The target was a sulfurtransferase TusA family protein from Bacillota, with this sequence: MSKKIDCLGDFCPIPLLKAEQEYKKIKNGEKFTIITDLSCATSNIRSAFKDEKCIIEDEEEMPGIWKITIKKL

The starting antibody Fv, numbered sequentially along each chain, was: VH: EVQLQQSGPELEKPGASVKISCKASGYTFTDYLMNWVKQSNGKSLEWIGNILIAEDYTSYNQKFKGRATLTVDKSSSTAYMQLKSLTSEDSAVYYCARMATTESSLDYWGQGTTLTVSS VL: DIQMTQSPASLSASVGETVTITCRASKNVDNVLAWYQQKQGKSPQLLVYNANILGEGVPSRFSGSGSGTQFSLKINSLQPEDFGSYYCQHLFIFPLTFGGGTKLEIK

Predicted structure:
Amino acid sequence: MSKKIDCLGDFCPIPLLKAEQEYKKIKNGEKFTIITDLSCATSNIRSAFKDEKCIIEDEEEMPGIWKITIKKL
Amino acid sequence: EVQLQQSGPELEKPGASVKISCKASGYTFTDYLMNWVKQSNGKSLEWIGNILIAEDYTSYNQKFKGRATLTVDKSSSTAYMQLKSLTSEDSAVYYCARMATTESSLDYWGQGTTLTVSS
Amino acid sequence: DIQMTQSPASLSASVGETVTITCRASKNVDNVLAWYQQKQGKSPQLLVYNANILGEGVPSRFSGSGSGTQFSLKINSLQPEDFGSYYCQHLFIFPLTFGGGTKLEIK
């Protein structure tokens, strides 16, 4: 299964920073998931990865907790 | 009692490199990010980049990428910014500034380091 | 990059007046905006983060408001120590850009 990165309690732009760090480490076809309680994280991650060859899926796992999965293509 | 103490003024010639230090005290150094900011003509502020200290992970403003290098020495709680291939446009005051992962702000700033680049 | 446009560039006011400084982002930055004060010859100091939360020790005469692309810093009942320069900065996405600044001078 893909790596999960715990960003609970982190404010912008920290979830994005951690996502960018992990994205550089993974290979094509691999994925990771950001766990966050920050609602702006989804929008700033999607904006930052807009031009990347990747798939981004987000899900509110429970009220106030989001999972953002990024798969490098 | 958070303090960021920067190294003293620098005078350099075009083409040289400079390395500015920022020593932190009064908090757990590795729990934060360190940012670097350039102030030109006592007015314009430009974000150079930051480093997530615990992970040694750097993010740069594209304007400075390739010329600026951000590093840390965790044992001495000191952050460094190196700037190479200097021009007169690099003459400015350079600040280090702390950022928490739980607040979106630069909450404490160093006193600034003046860099003068002249032929 | 997200540009931050600050207005006015300079402002003259008397002690006791109320002033408002504005900051416009070229793209949405949610509420991820900070305000800093810089007195002559000194480092910037945090006033407001997340658009409307006062930094520690900041007097209640300062207040921030706004979201998205439009933000304001209001200073009620100006004091002599409030004169100086004010900057906004977004921290939504890299690069973390600043506004051009507003110089607040005593009239």

Every structure here was computed, and every gain, loss or tie is likewise an estimate rather than a measurement.

The first design carried heavy S59K, and was predicted to attach more firmly than the starting antibody. The serine, in CDR-H2, had only grazed target L17. Lysine lay against that leucine and formed a salt bridge with target E20, while light F94 picked up target L16. A long, greasy stem with a charged tip seemed to suit this spot, and the replacement was kept.

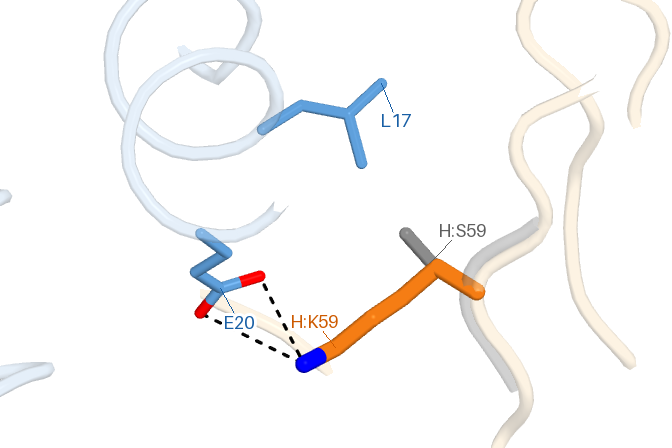
Heavy S59K beside target L17 and E20, with the old side chain gray, the new one orange and the target's residues blue. In every panel, a dashed line is a polar contact in that particular model; only those that persist from model to model count as bonds in the text.

Next came heavy E103R, in CDR-H3, which was expected to associate as readily as the best design so far. Glutamate and arginine both just brushed target F11, so the reversed charge apparently had little to act on. The glutamate stayed.

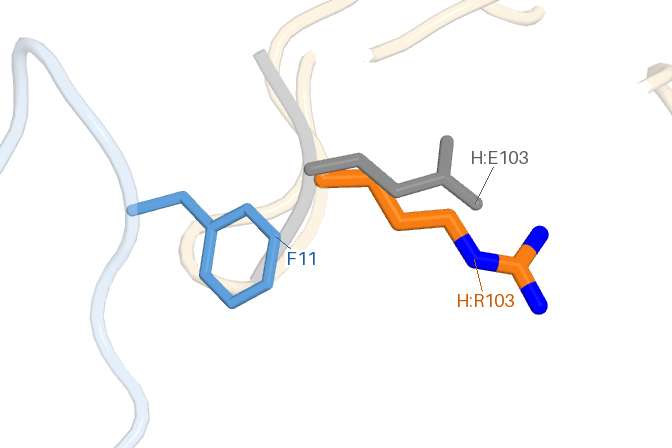
Heavy E103R near target F11.

Light F92W, in CDR-L3, came out ahead of the best design so far in the predictions. Phenylalanine had rested on target N44 and hydrogen-bonded to it through the backbone. Tryptophan preserved both interactions and also reached target C12 and C40. Its broader ring probably covered more of this patch, and it was carried forward.

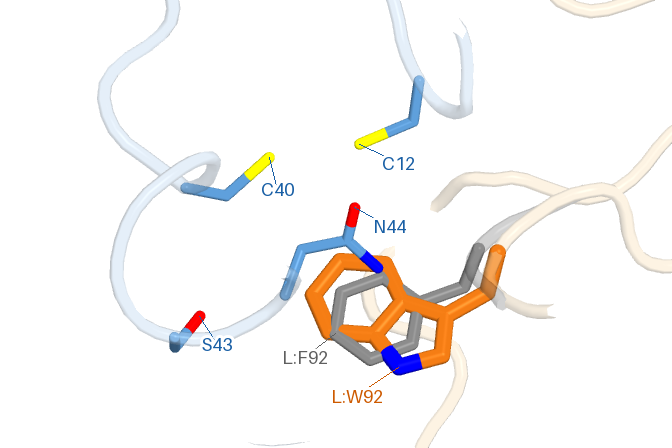
Light F92W with target C12, C40, S43 and N44.

At the same position, light W92I probably impaired binding severely. The model could no longer place the antibody with confidence, so there were no new contacts to read. Presumably a short, branched side chain could not stand in for a ring spanning target C12, C40 and N44. Tryptophan remained.

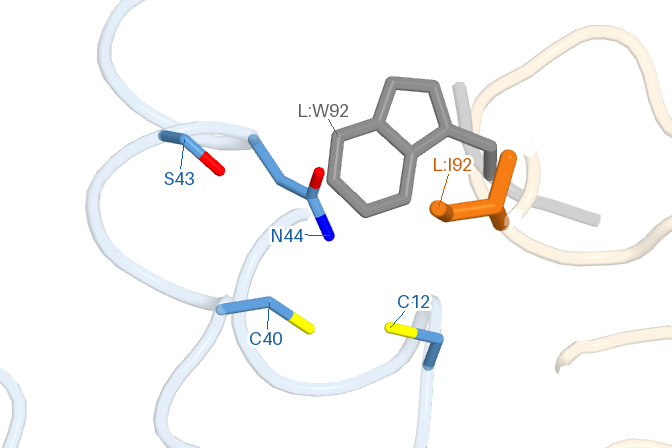
Light W92I with target C12, C40, S43 and N44.

With light I53T, the antibody was predicted to hold on just as firmly as the best design so far. Neither residue at this CDR-L2 position touched the target consistently, which may be why the added polarity went unnoticed. It was not adopted.

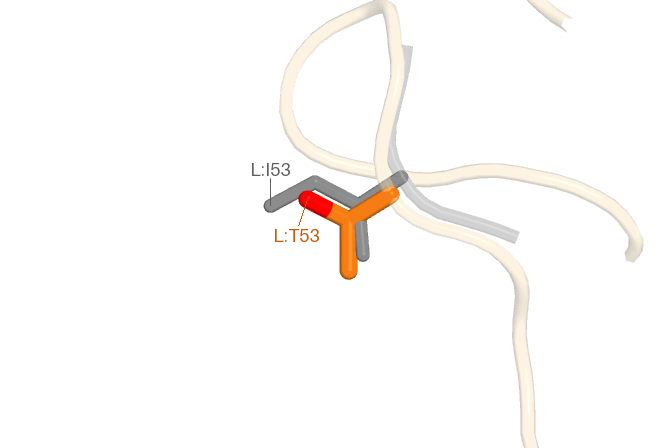
Light I53T, with no target residue close enough to draw.

The heavy E55W design was expected to associate less readily than the best design so far. This CDR-H2 glutamate had leaned on target Q21, and tryptophan extended that to target I5 and K18. Light W92 also gained target S43, but light I93 lost target S47. So a wider reach was not enough. Perhaps the ring shifted the fit, or an acid was more useful near that lysine. We stayed with glutamate.

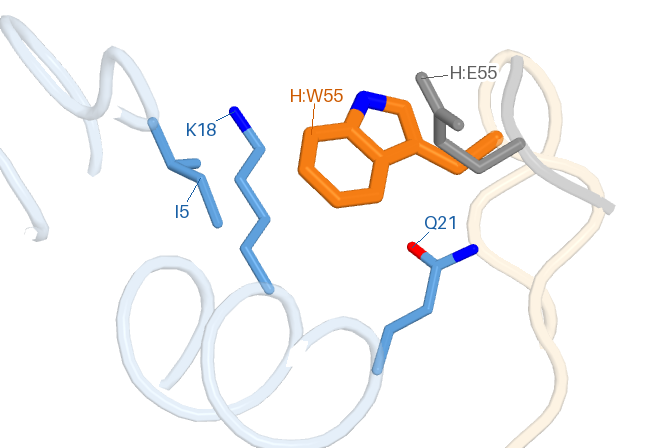
Heavy E55W with target I5, K18 and Q21.

Heavy T101V and light F94L, made together, finished far behind the best design so far in the computation, with no dependable pose. Heavy T101, in CDR-H3, had sat against target I14 and shared a backbone hydrogen bond with target F11. Light F94, in CDR-L3, had covered target P13, L16 and L17. Either replacement could have been responsible, and neither was kept.

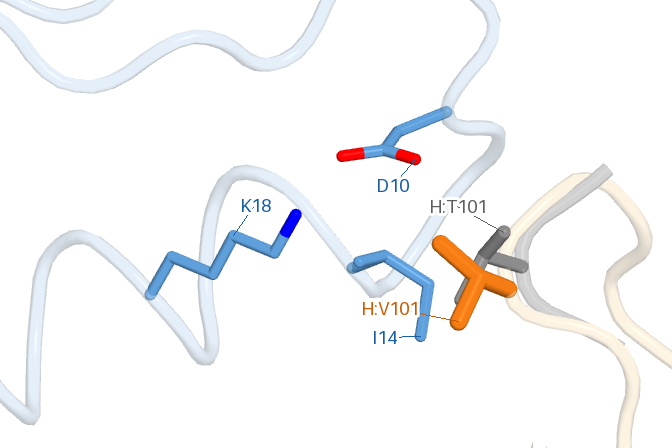
Heavy T101V, laid onto the earlier design's pose, with target D10, I14 and K18.

Light F94L on its own was predicted to weaken binding drastically, again leaving the pose uncertain. Leucine is hydrophobic too, but it likely lacked the broad, flat face needed to span target P13, L16 and L17. This replacement was enough to account for the previous result, leaving the effect of heavy T101V unknown. Phenylalanine stayed.

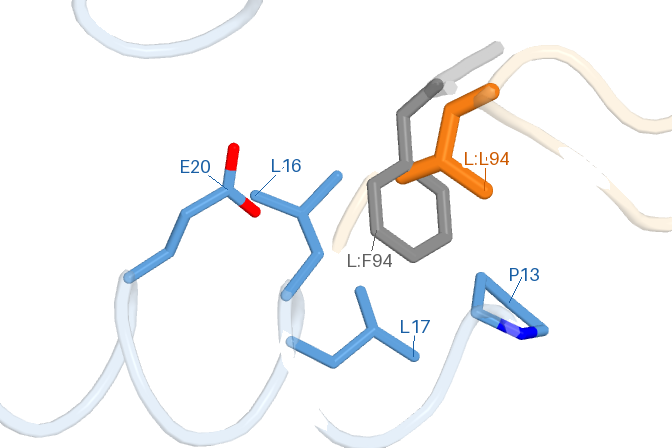
Light F94L with target P13, L16, L17 and E20.

Carrying heavy L33W, the antibody was modelled as attaching far less firmly than the best design so far. The CDR-H1 leucine had nestled against target I14, and with tryptophan no reliable arrangement emerged. My reading is that there was too little room for so large a ring. Leucine was retained.

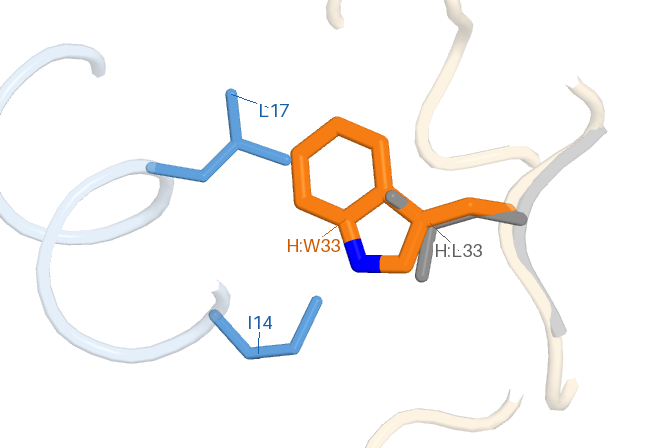
Heavy L33W, laid onto the earlier design's pose, with target I14 and L17.

The light V32F design, altered in CDR-L1, was predicted to associate less readily than the best design so far. Valine had touched target C12, and phenylalanine added target F11 and C40. Meanwhile, though, light I93 lost target S47 and A48. The extra bulk may have eased CDR-L3 away from that helix, and the valine stayed.

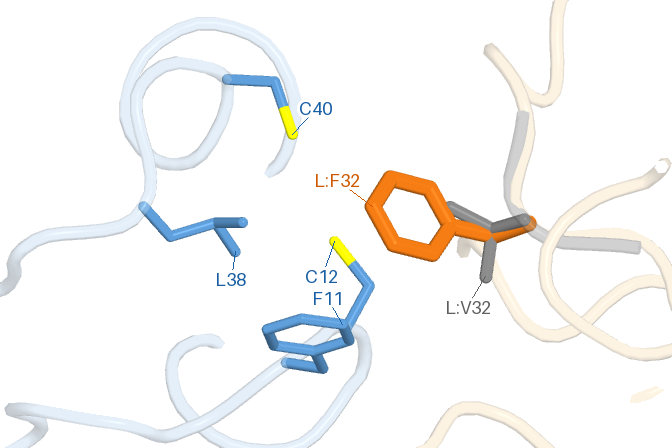
Light V32F with target F11, C12, L38 and C40.

Light I93L, in CDR-L3, was computed to come out ahead of the best design so far. Both side chains lay against target S47 and A48, so the contacts did not explain the gain. Leucine branches farther from the backbone and may simply have settled more comfortably over these small residues. It was carried forward.

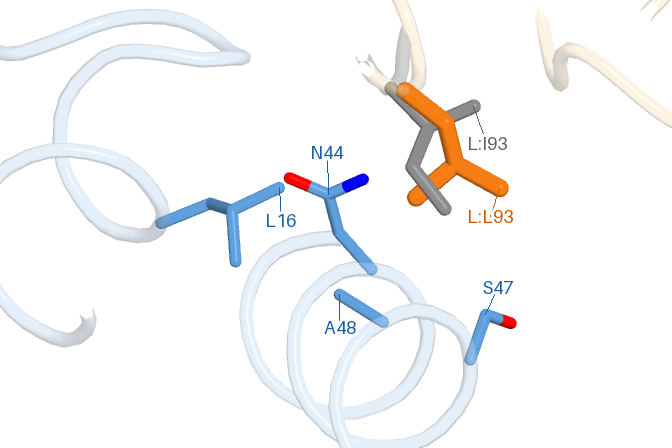
Light I93L with target L16, N44, S47 and A48.

The reverse swap nearby, light L91I, probably impaired binding. Leucine had only skimmed target C12 and P13. Isoleucine pressed on the proline, but heavy L52 lost its contact with target L17. Branching close to the backbone may have disturbed the fit across both chains, and the replacement was dropped.

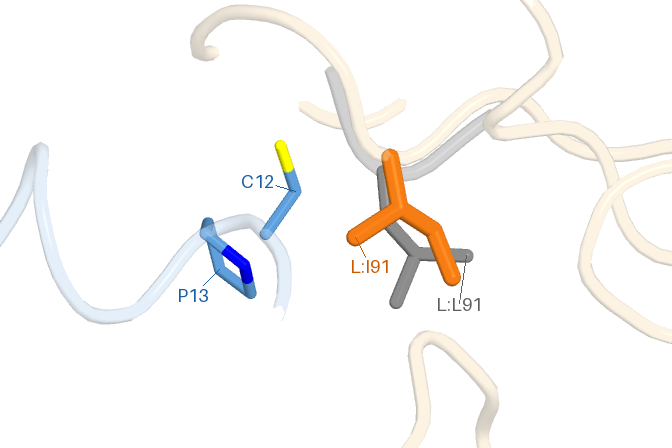
Light L91I with target C12 and P13.

With heavy Y57I and heavy T58L together in CDR-H2, the antibody was predicted to attach more firmly than the best design so far. Tyrosine had rested on target L17 and Q21. Isoleucine kept both and added target K18, which now also formed a salt bridge with heavy E55. Position 58 made no lasting contact before or after. The smaller side chain at 57 may have let the loop settle closer, but neither replacement was tried alone, so the credit belonged to the pair. Both were kept.

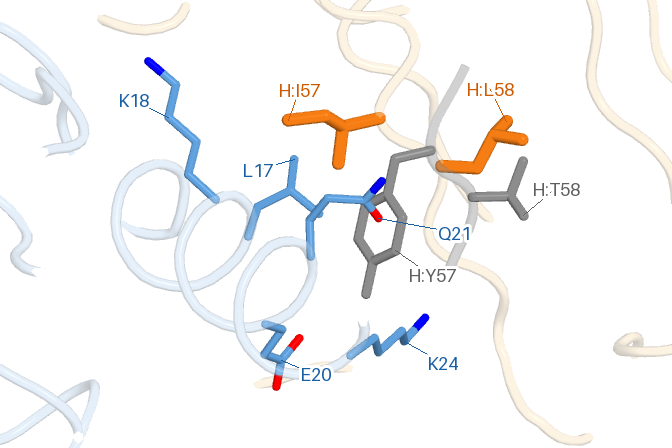
Heavy Y57I and heavy T58L with target L17, K18, E20, Q21 and K24.

Heavy E103R then returned on this newer background, and was expected to associate about as readily as the best design so far. As before, either side chain scarcely met target F11, suggesting that charge mattered little here. Glutamate stayed again.

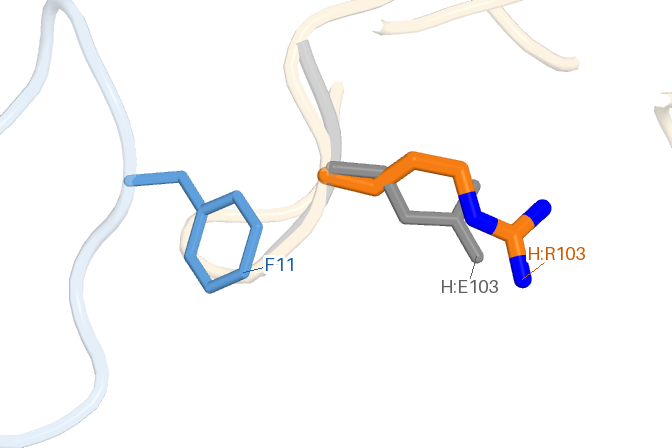
Heavy E103R beside target F11.

Heavy L33W combined with heavy E103L landed far behind the best design so far in the predictions, with no trustworthy pose. Leucine 33 had been lying against target I14, whereas glutamate 103 hardly reached target F11. The tryptophan had already done comparable damage alone, making it the likely cause and leaving heavy E103L unjudged. Neither was adopted.

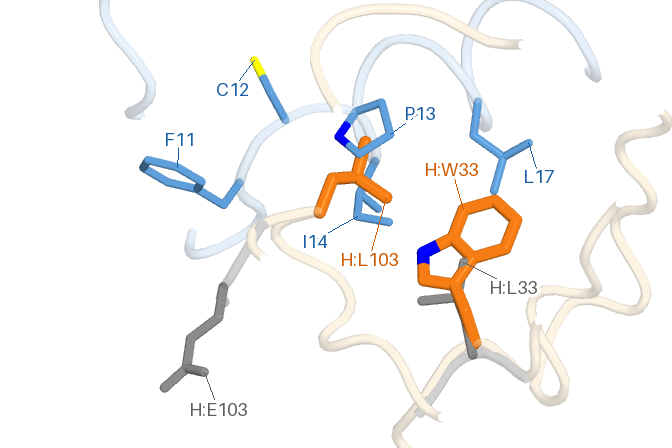
Heavy L33W and heavy E103L, laid onto the earlier design's pose, with target F11, C12, P13, I14 and L17.

Heavy L106F, in CDR-H3, probably made no real difference to binding. Neither leucine nor phenylalanine had a persistent contact with the target, so the ring apparently had nothing to offer the interface. Leucine remained.

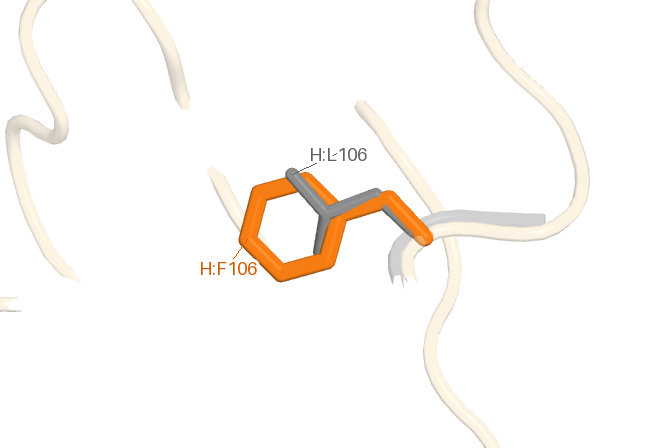
Heavy L106F, with no target residue near enough to show.

That left the overall best design carrying heavy S59K, Y57I and T58L with light F92W and I93L. It had a confidently modelled interface and was predicted to bind far better than the start. Its sequence was: VH: EVQLQQSGPELEKPGASVKISCKASGYTFTDYLMNWVKQSNGKSLEWIGNILIAEDILKYNQKFKGRATLTVDKSSSTAYMQLKSLTSEDSAVYYCARMATTESSLDYWGQGTTLTVSS VL: DIQMTQSPASLSASVGETVTITCRASKNVDNVLAWYQQKQGKSPQLLVYNANILGEGVPSRFSGSGSGTQFSLKINSLQPEDFGSYYCQHLWLFPLTFGGGTKLEIK

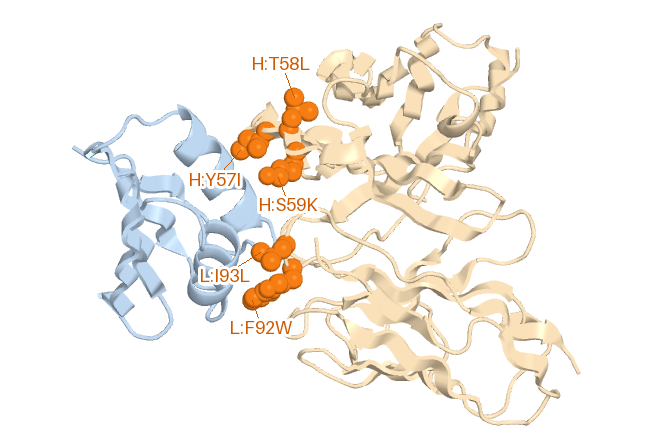
The whole final complex, with the target pale blue, the antibody pale orange and the side chains that differ from the start as orange spheres.

So what did this target want? The predictions favored a CDR-L3 with tryptophan at light 92 over target C12, C40, S43 and N44, leucine at light 93 on target S47 and A48, and phenylalanine at light 94 across target P13, L16 and L17. In CDR-H2 they favored complementary charges, heavy K59 with target E20 and heavy E55 with target K18. Between those sat heavy I57, accompanied by L58, against target L17, K18 and Q21.

Modest aliphatic side chains were preferred at heavy 33, on target I14, and at light 32, on target C12. Heavy T101 and S104 hydrogen-bonded to the backbone of target F11 and C12, though neither was probed alone. The replacements at heavy 103, heavy 106 and light 53 brought no predicted gain.

What the predictions argued against was trading the rings at light 92 or 94 for aliphatic side chains, putting isoleucine at light 91, or adding large rings at heavy 33, heavy 55 or light 32. Extra bulk seemed to pay only where it fitted without costing contacts elsewhere.